# A nanobody against a Flavobacterium DUF3858 domain-containing protein

Target sequence: MLFFLNEKNPFKQEKREYPVDFGFPFAKRYAITITLPDNFEVENLPKSLGLIMEDNLGVFKFDVAVVDKKIQLSMIHQINEAIFPVDKYEMLKEYYKTMIAKQTEKIVLKRI

Starting nanobody (VHH): QVQLVESGGGSVQAGGSLRLSCAASGRTISTYLMAWFRQAPGKERENVAVISPRGNLKYYAESVKGRFTISRDNAKNTVYLQMNSLKPEDTAVYYCAAKRDFGPLSWKESKYSYWGQGTQVTVSS

Here is the predicted structure of the unmutated complex.
């Protein structure tokens, strides 16, 4: 379950007349360890991935693994420019759609 | 309606490089989401990389990030997979796949409507 990391897509408009202004470049980093109950094991994990914008404009990295009955999850969402010109809007919208789709994937547990 | 033909597979020593091509015909793929998948013997087919229609957003499986590069040339109606620093674990049949949609990039094979026949890549120690 990744709902506690769920970001909402701020880019709802089909087209945009103004640049997107984040105010500053930023990185959001999460490192989360989930200890499984003794009577459960992982049935399915989301796959780890990297999502990369052109020109080093941004990156989303999602890593998940099971180590010693612990689910170890790390996530980086990095935006390397404060201002995105109008011609980058479609790319930025697709980036957020893809990132959010990944963040809502389920970790499936099964009872032993 | 869209035909995809992969090429460029072969045998190579570990640490070597190969470049796969996926030639599309029947329709231009400039509005298609394009992907590479691979299937190793005895394993489920898995996504390797995805590229947006304009080529400005790319997705990589963690196992290939930093070693593989997906690219496209829409004028040639072709998608490429540059594979560097190859490992024996990369041995598989590689498939090109296409999906017509603006939706989020998808790593799920069930979302792809068009598939090539595959090209074999073998990496020896």
């Amino acid at each position: 379950m990744l709902f506690f990391l769920n970001e909402k897509n701020p880019f709802k408009q089909e087209k945009r007349e103004y640049p997107v202004d984040f105010g500053f470049p930023f990185a959001k980093r999460y490192a989360i360890t989930i200890t499984l109950p003794d009577n459960f094991e992982v049935e399915n994990l989301p796959k780890s991935l990297g999502l990369i914008m052109e020109d080093n404009l941004g990156v989303f990295k999602f890593d998940v693994a099971v180590v010693d009955k612990k689910i170890q999850l790390s996530m980086i969402h990095q935006i390397n420019e404060a201002i995105f010109p109008v011609d980058k809007y479609e790319m930025l919208k697709e980036y957020y759609k893809t990132m959010i789709a990944k963040q809502t994937e389920k970790i499936v547990l099964k009872r032993i | 309606q869209v035909q995809l033909v992969e090429s460029g597979g072969g045998s190579v020593q570990a640490g070597g490089s190969l470049r796969l091509s996926c030639a599309a015909s029947g329709r231009t793929i400039s509005t298609y989401l394009m992907a590479w998948f691979r299937q190793a013997p005895g394993k489920e087919r898995e996504n390797v990389a995805v590229i947006s229609p304009r080529g400005n957003l790319k997705y990589y499986a963690e196992s290939v990030k930093g070693r593989f590069t997906i690219s496209r040339d829409n004028a040639k109606n072709t998608v490429y997979l540059q594979m560097n620093s190859l490992k024996p674990e990369d041995t598989a049949v590689y498939y090109c796949a296409a999906k017509r949609d603006f939706g989020p990039l998808s790593w799920k094979e069930s979302k792809y409507s068009y598939w090539g026949q595959g090209t074999q890549v073998t990496v020896s120690s």

Every structure and outcome here is computed, and none was measured. Numbering is sequential along each chain rather than by an antibody scheme.

The site combines a strand, target L49 to M53, with a helical surface running from D87 to K102. Binder N56 and K58 in CDR2 and framework Y60 make backbone hydrogen bonds with target E54, I52 and G50, respectively. Binder L57 sits between strand and helix, while CDR3 meets the helix through P104, L105 and W107. Each variant is made from the current lead and compared with it, beginning with the starting nanobody.

## The CDR3 rim

Our model suggests that K108R hinders recognition of the target. This CDR3 lysine only grazes target E105, and with arginine the binder cannot be placed reliably. The charge is preserved, and so marginal a contact does not explain the loss. K108 stays.

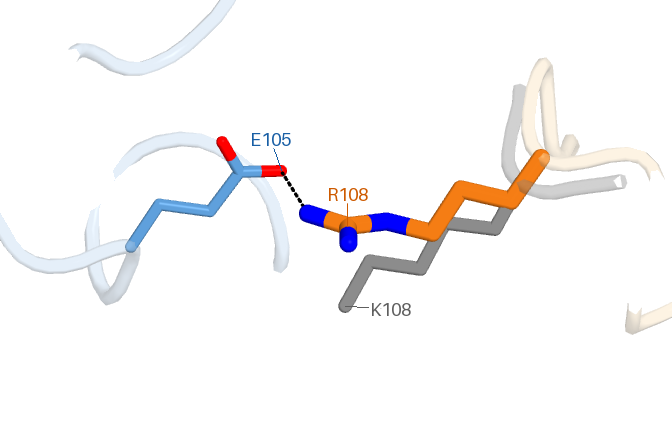
K108R beside target E105, with the old side chain in gray, the new one in orange and target residues in blue. Throughout, dashed lines are the polar contacts of just the one model drawn; the discussion ignores those that don't recur across predictions.

## CDR2 along the strand

L57A+Y59D likely makes a far poorer binder than the current lead. Binder L57 nestles among target L51, M53, E94 and Y95, and Y59 rests against target L49. The variant has no dependable binding geometry. Alanine would leave a largely hydrophobic hollow unfilled, and aspartate would put a charge beside a leucine, so either could be responsible.

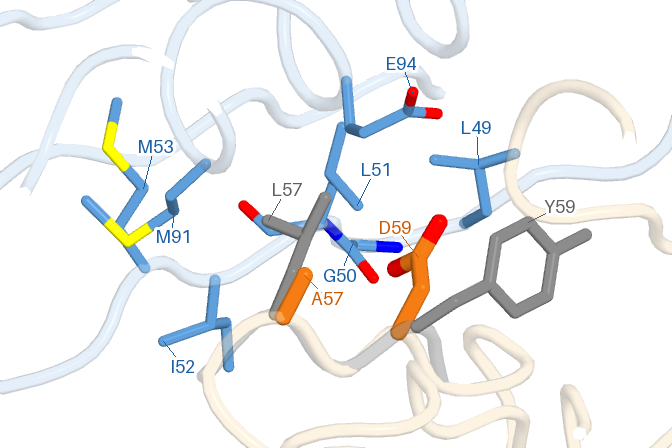
L57A+Y59D laid onto the earlier design's pose, with target L49, G50, L51, I52, M53, M91 and E94.

With N56R, the nanobody is predicted to bind about as before. The asparagine makes a backbone hydrogen bond with target E54 and lies against E54 and M91. Arginine keeps all this, adding a salt bridge to E54 and a hydrogen bond to the backbone of target D87. These bring no net benefit, perhaps because ordering and desolvating a long side chain offsets them. The lead keeps N56.

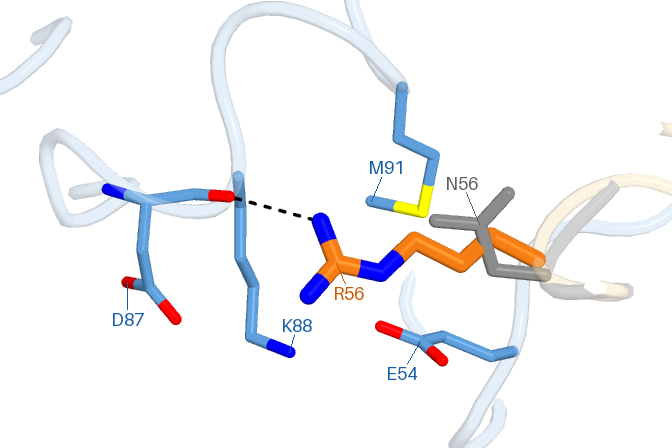
N56R with target E54, D87, K88 and M91.

For L57Q+Y59K, predicted binding moves sharply downward. The binder's leucine bridges the target strand and helix and its tyrosine covers target L49, whereas their replacements cannot be positioned with confidence. Glutamine retains much of leucine's bulk, suggesting that this patch needs nonpolar character as well as volume, though the lysine confounds that reading. Neither is kept.

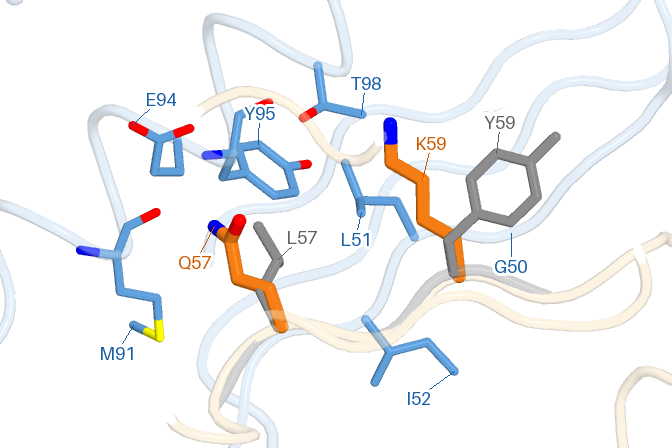
L57Q+Y59K laid onto the earlier design's pose, with target G50, L51, I52, M91, E94, Y95 and T98.

## CDR3 from base to tip

The model suggests that Y112R enhances recognition, and this variant becomes the current lead. Neither side chain, near the end of CDR3, holds a steady contact with the target. Elsewhere, binder L105 now settles against target T98, while binder W107 loses its packing with target L49 and K102 and its hydrogen bond to E105. The benefit is presumably indirect, through the way the loop sits.

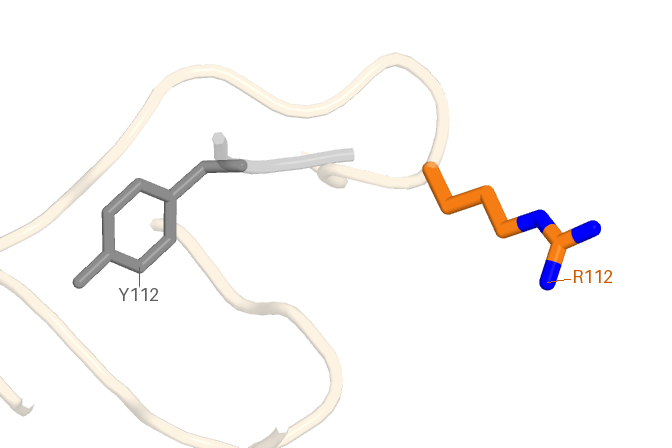
Y112R, with the old binder laid onto the new pose and no target residue near enough to draw.

G103S+P104Q is likely a much poorer binder than the current lead. Binder G103 brushes target E94 and K97, and P104 lies against K97, T98 and A101; after the change, no convincing complex emerges. The loop may need glycine's backbone freedom, or glutamine may fit badly against the helix. The pair cannot tell us which.

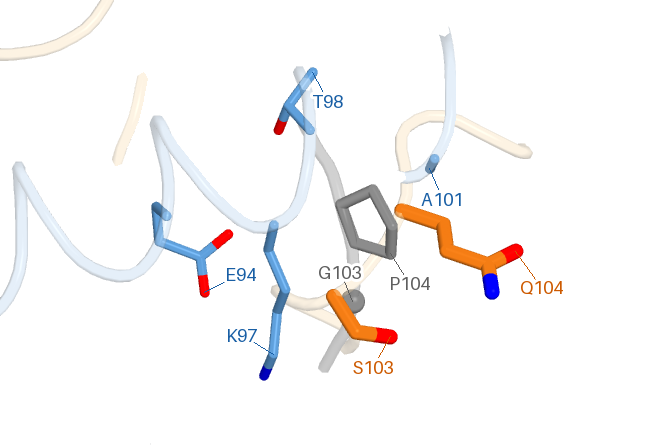
G103S+P104Q with target E94, K97, T98 and A101.

With D101N, the nanobody is expected to bind far more loosely. Binder D101 has no persistent target contact, yet its amide counterpart leaves the binding mode uncertain. The interface contacts do not explain this, although the carboxylate might help organize CDR3 internally. D101 stays.

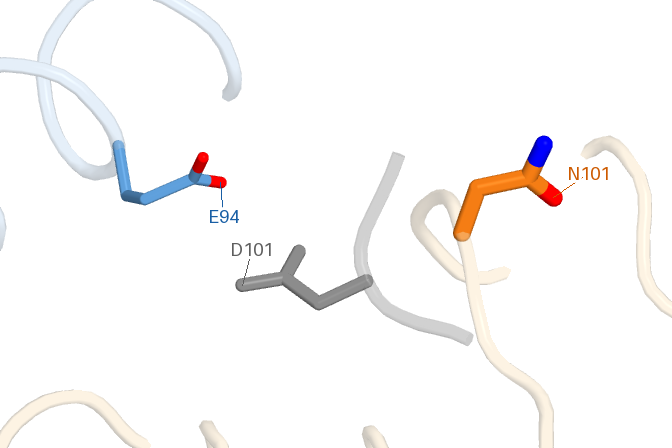
D101N laid onto the earlier design's pose, with target E94.

## Both loops against the helical face

For R54Y, the computed direction of binding is steeply downward. This CDR2 arginine forms a salt bridge with target E90, and the tyrosine variant finds no well-defined placement. A neutral ring cannot replace that charge pairing, which probably matters on a surface carrying both D87 and E90.

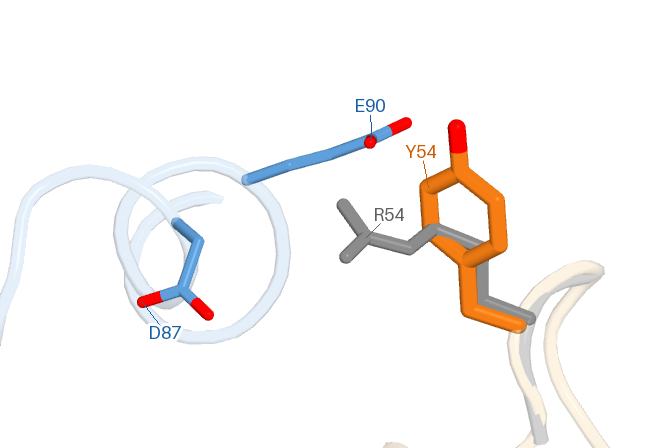
R54Y laid onto the earlier design's pose, with target D87 and E90.

Our model suggests that L105A severely hinders recognition. In CDR3, L105 both leans on target T98 and hydrogen-bonds to it through the backbone. Alanine could in principle keep that bond, but the variant does not dock convincingly. The larger side chain probably matters, either for covering T98 or for supporting the loop.

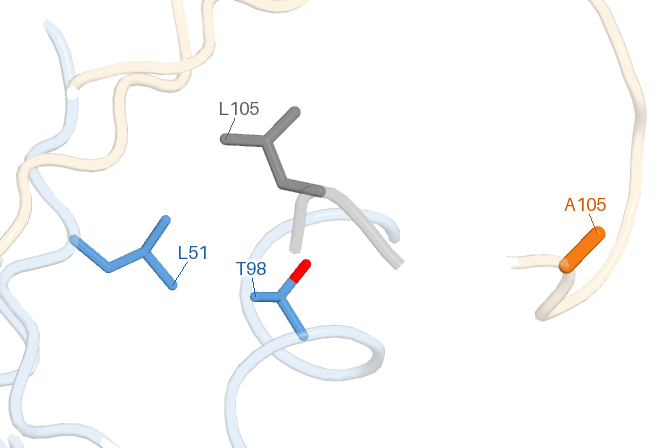
L105A laid onto the earlier design's pose, with target L51 and T98.

N56G likely gives a far weaker binder than the current lead, which again stands. Binder N56 pairs with the backbone of target E54 and nestles against E54 and M91; with glycine, no reliable arrangement is found. Since arginine is tolerated here, the position seems to need a side chain, whether for packing or for restraining the backbone, without requiring asparagine specifically.

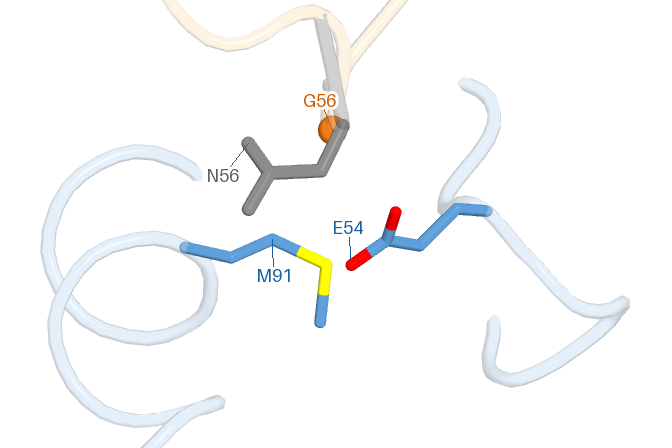
N56G with target E54 and M91.

With P104S, the nanobody is predicted to bind much more tightly, and the substitution joins Y112R in the current lead. Proline contacts target K97, T98 and A101. Serine keeps only K97 and T98, and binder L105 also loses its packing against T98. The contacts therefore do not account for the gain; release from proline's backbone constraint is one possibility. Proline is evidently dispensable, so the G103S+P104Q result more likely reflects the glutamine, the lost glycine or their combination.

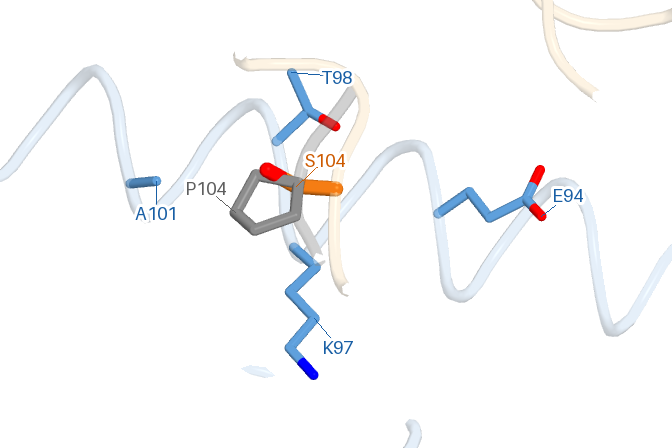
P104S with target E94, K97, T98 and A101.

For R100E, predicted binding shows no clear movement. Neither residue at this CDR3 position engages the target steadily, which is consistent with tolerance of a full charge reversal. Its neighbor D101 also lacks steady contacts but is sensitive, so their absence alone is a poor guide. The lead keeps R100.

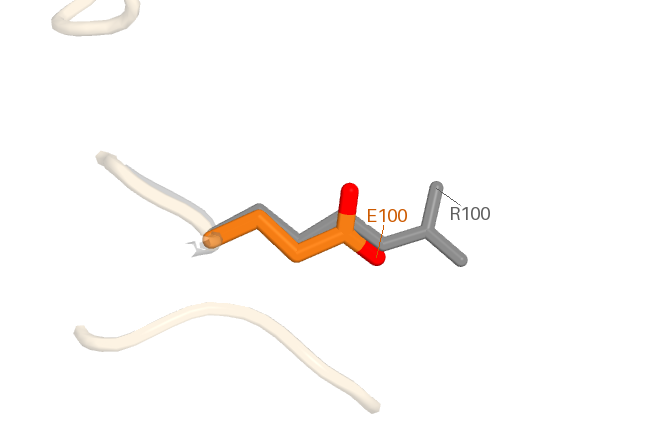
R100E, with no target residue near enough to draw.

The model suggests that S52N+S106L improves recognition, and both are carried forward. In CDR2, S52 only skims target E94, whereas the longer asparagine hydrogen-bonds to it. In CDR3, S106 scarcely reaches target T98, whereas leucine lies across T98, A101 and K102. Binder L105 also regains its packing against T98. Leucine plausibly suits the methyl groups and lysine methylenes of this patch, but neither substitution is tested alone, so the credit belongs to the pair.

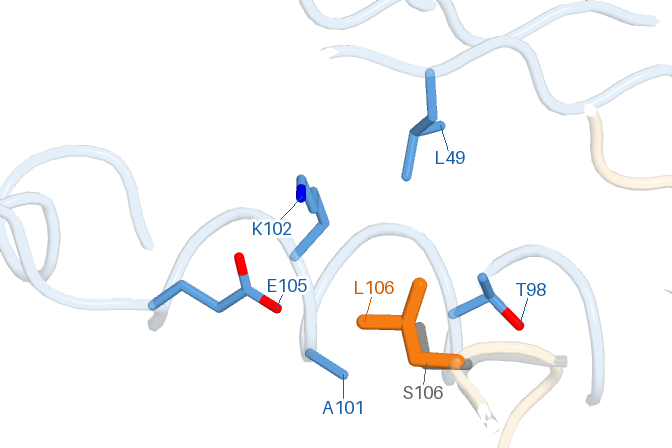
S106L with target L49, T98, A101, K102 and E105.

## Aromatic positions beside the strand and helix

Y59S is likely on par with the current lead. The CDR2 tyrosine rests on target L49, and serine touches both L49 and L51, while binder E62 loses a backbone hydrogen bond with target S48. The ring appears unnecessary, but with no gain the lead keeps Y59.

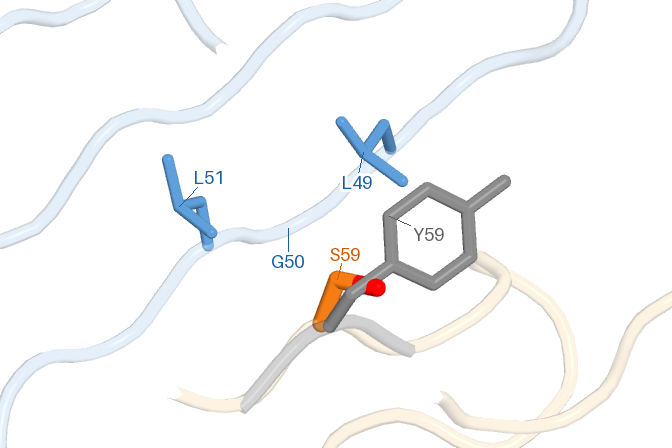
Y59S with target L49, G50 and L51.

With F102T, the nanobody is expected to bind much as before. The CDR3 phenylalanine has only a glancing contact with target E94, and threonine makes a backbone hydrogen bond to target K97. Meanwhile, binder S104 and L105 lose their packing against T98, and binder D101 comes near the like charges of target E90 and E94. These effects may cancel, and F102 stays.

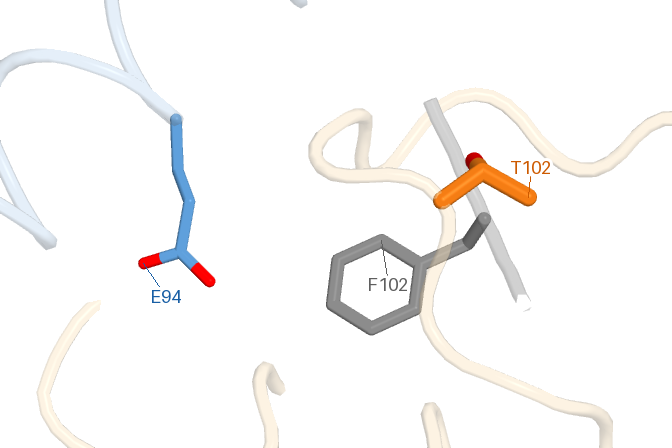
F102T with target E94.

For Y59N, modelled binding stays about level, and the substitution is not kept. Asparagine retains the contact with target L49. Binder F102 gains a backbone hydrogen bond to target K97, but binder D101 approaches target E94, also acidic. The backbone bond from binder E62 to target S48 is lost, as is the packing of binder S104 and L105 against target T98. Tolerance of serine and asparagine at 59 points to L57 as the likelier cause of both earlier losses involving this position, although charged residues at 59 are never tested alone.

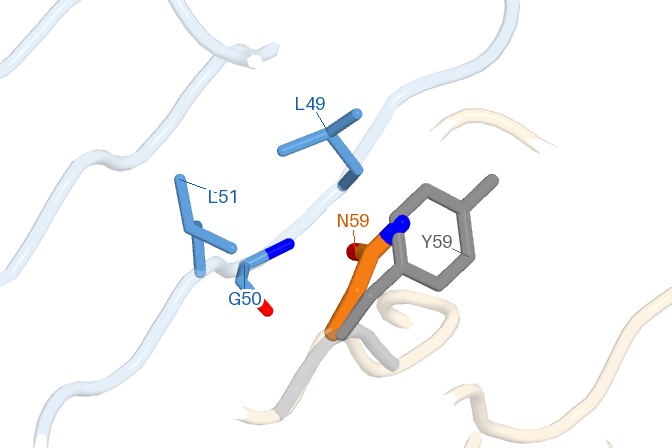
Y59N with target L49, G50 and L51.

## The whole interface

The best design carries S52N+P104S+S106L+Y112R. It is predicted to bind far better than the starting nanobody, and its interface is modelled with confidence.

Final sequence: QVQLVESGGGSVQAGGSLRLSCAASGRTISTYLMAWFRQAPGKERENVAVINPRGNLKYYAESVKGRFTISRDNAKNTVYLQMNSLKPEDTAVYYCAAKRDFGSLLWKESKRSYWGQGTQVTVSS

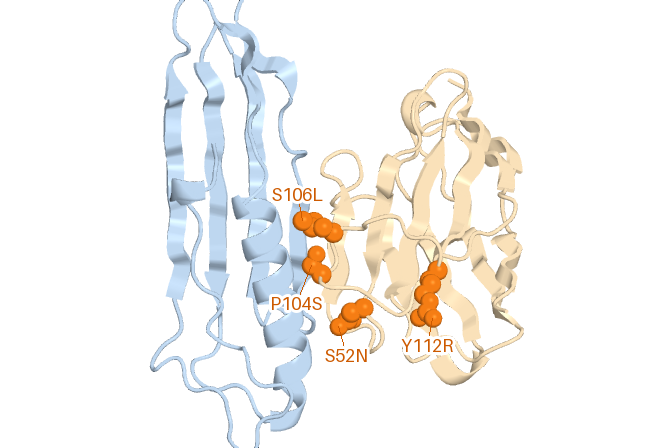
The final complex, with the target in pale blue, the binder in pale orange and side chains that differ from the start as orange spheres.

Along the target strand, the predictions favor backbone pairing through binder 56, 58 and 60, with a hydrophobic leucine at 57 between strand and helix. Position 56 accepts asparagine or arginine, and 59 accepts tyrosine or smaller neutral polar residues. Facing the acidic part of the helix, they favor arginine at binder 54, which in the final model hydrogen-bonds to the backbone of target D87 in place of its earlier salt bridge to E90.

Around target K97 to K102, they favor serine at binder 104 and leucine at 105. Leucine at 106 is favored together with asparagine at 52, which reaches target E94. Away from steady contact, they prefer aspartate at binder 101 and arginine at 112.

The changes to avoid, by these predictions, are trimming binder 56 to glycine or 105 to alanine, the charge-removing R54Y and D101N, the seemingly conservative K108R, the G103S+P104Q pair, and a small or polar residue at 57 combined with a charge at 59.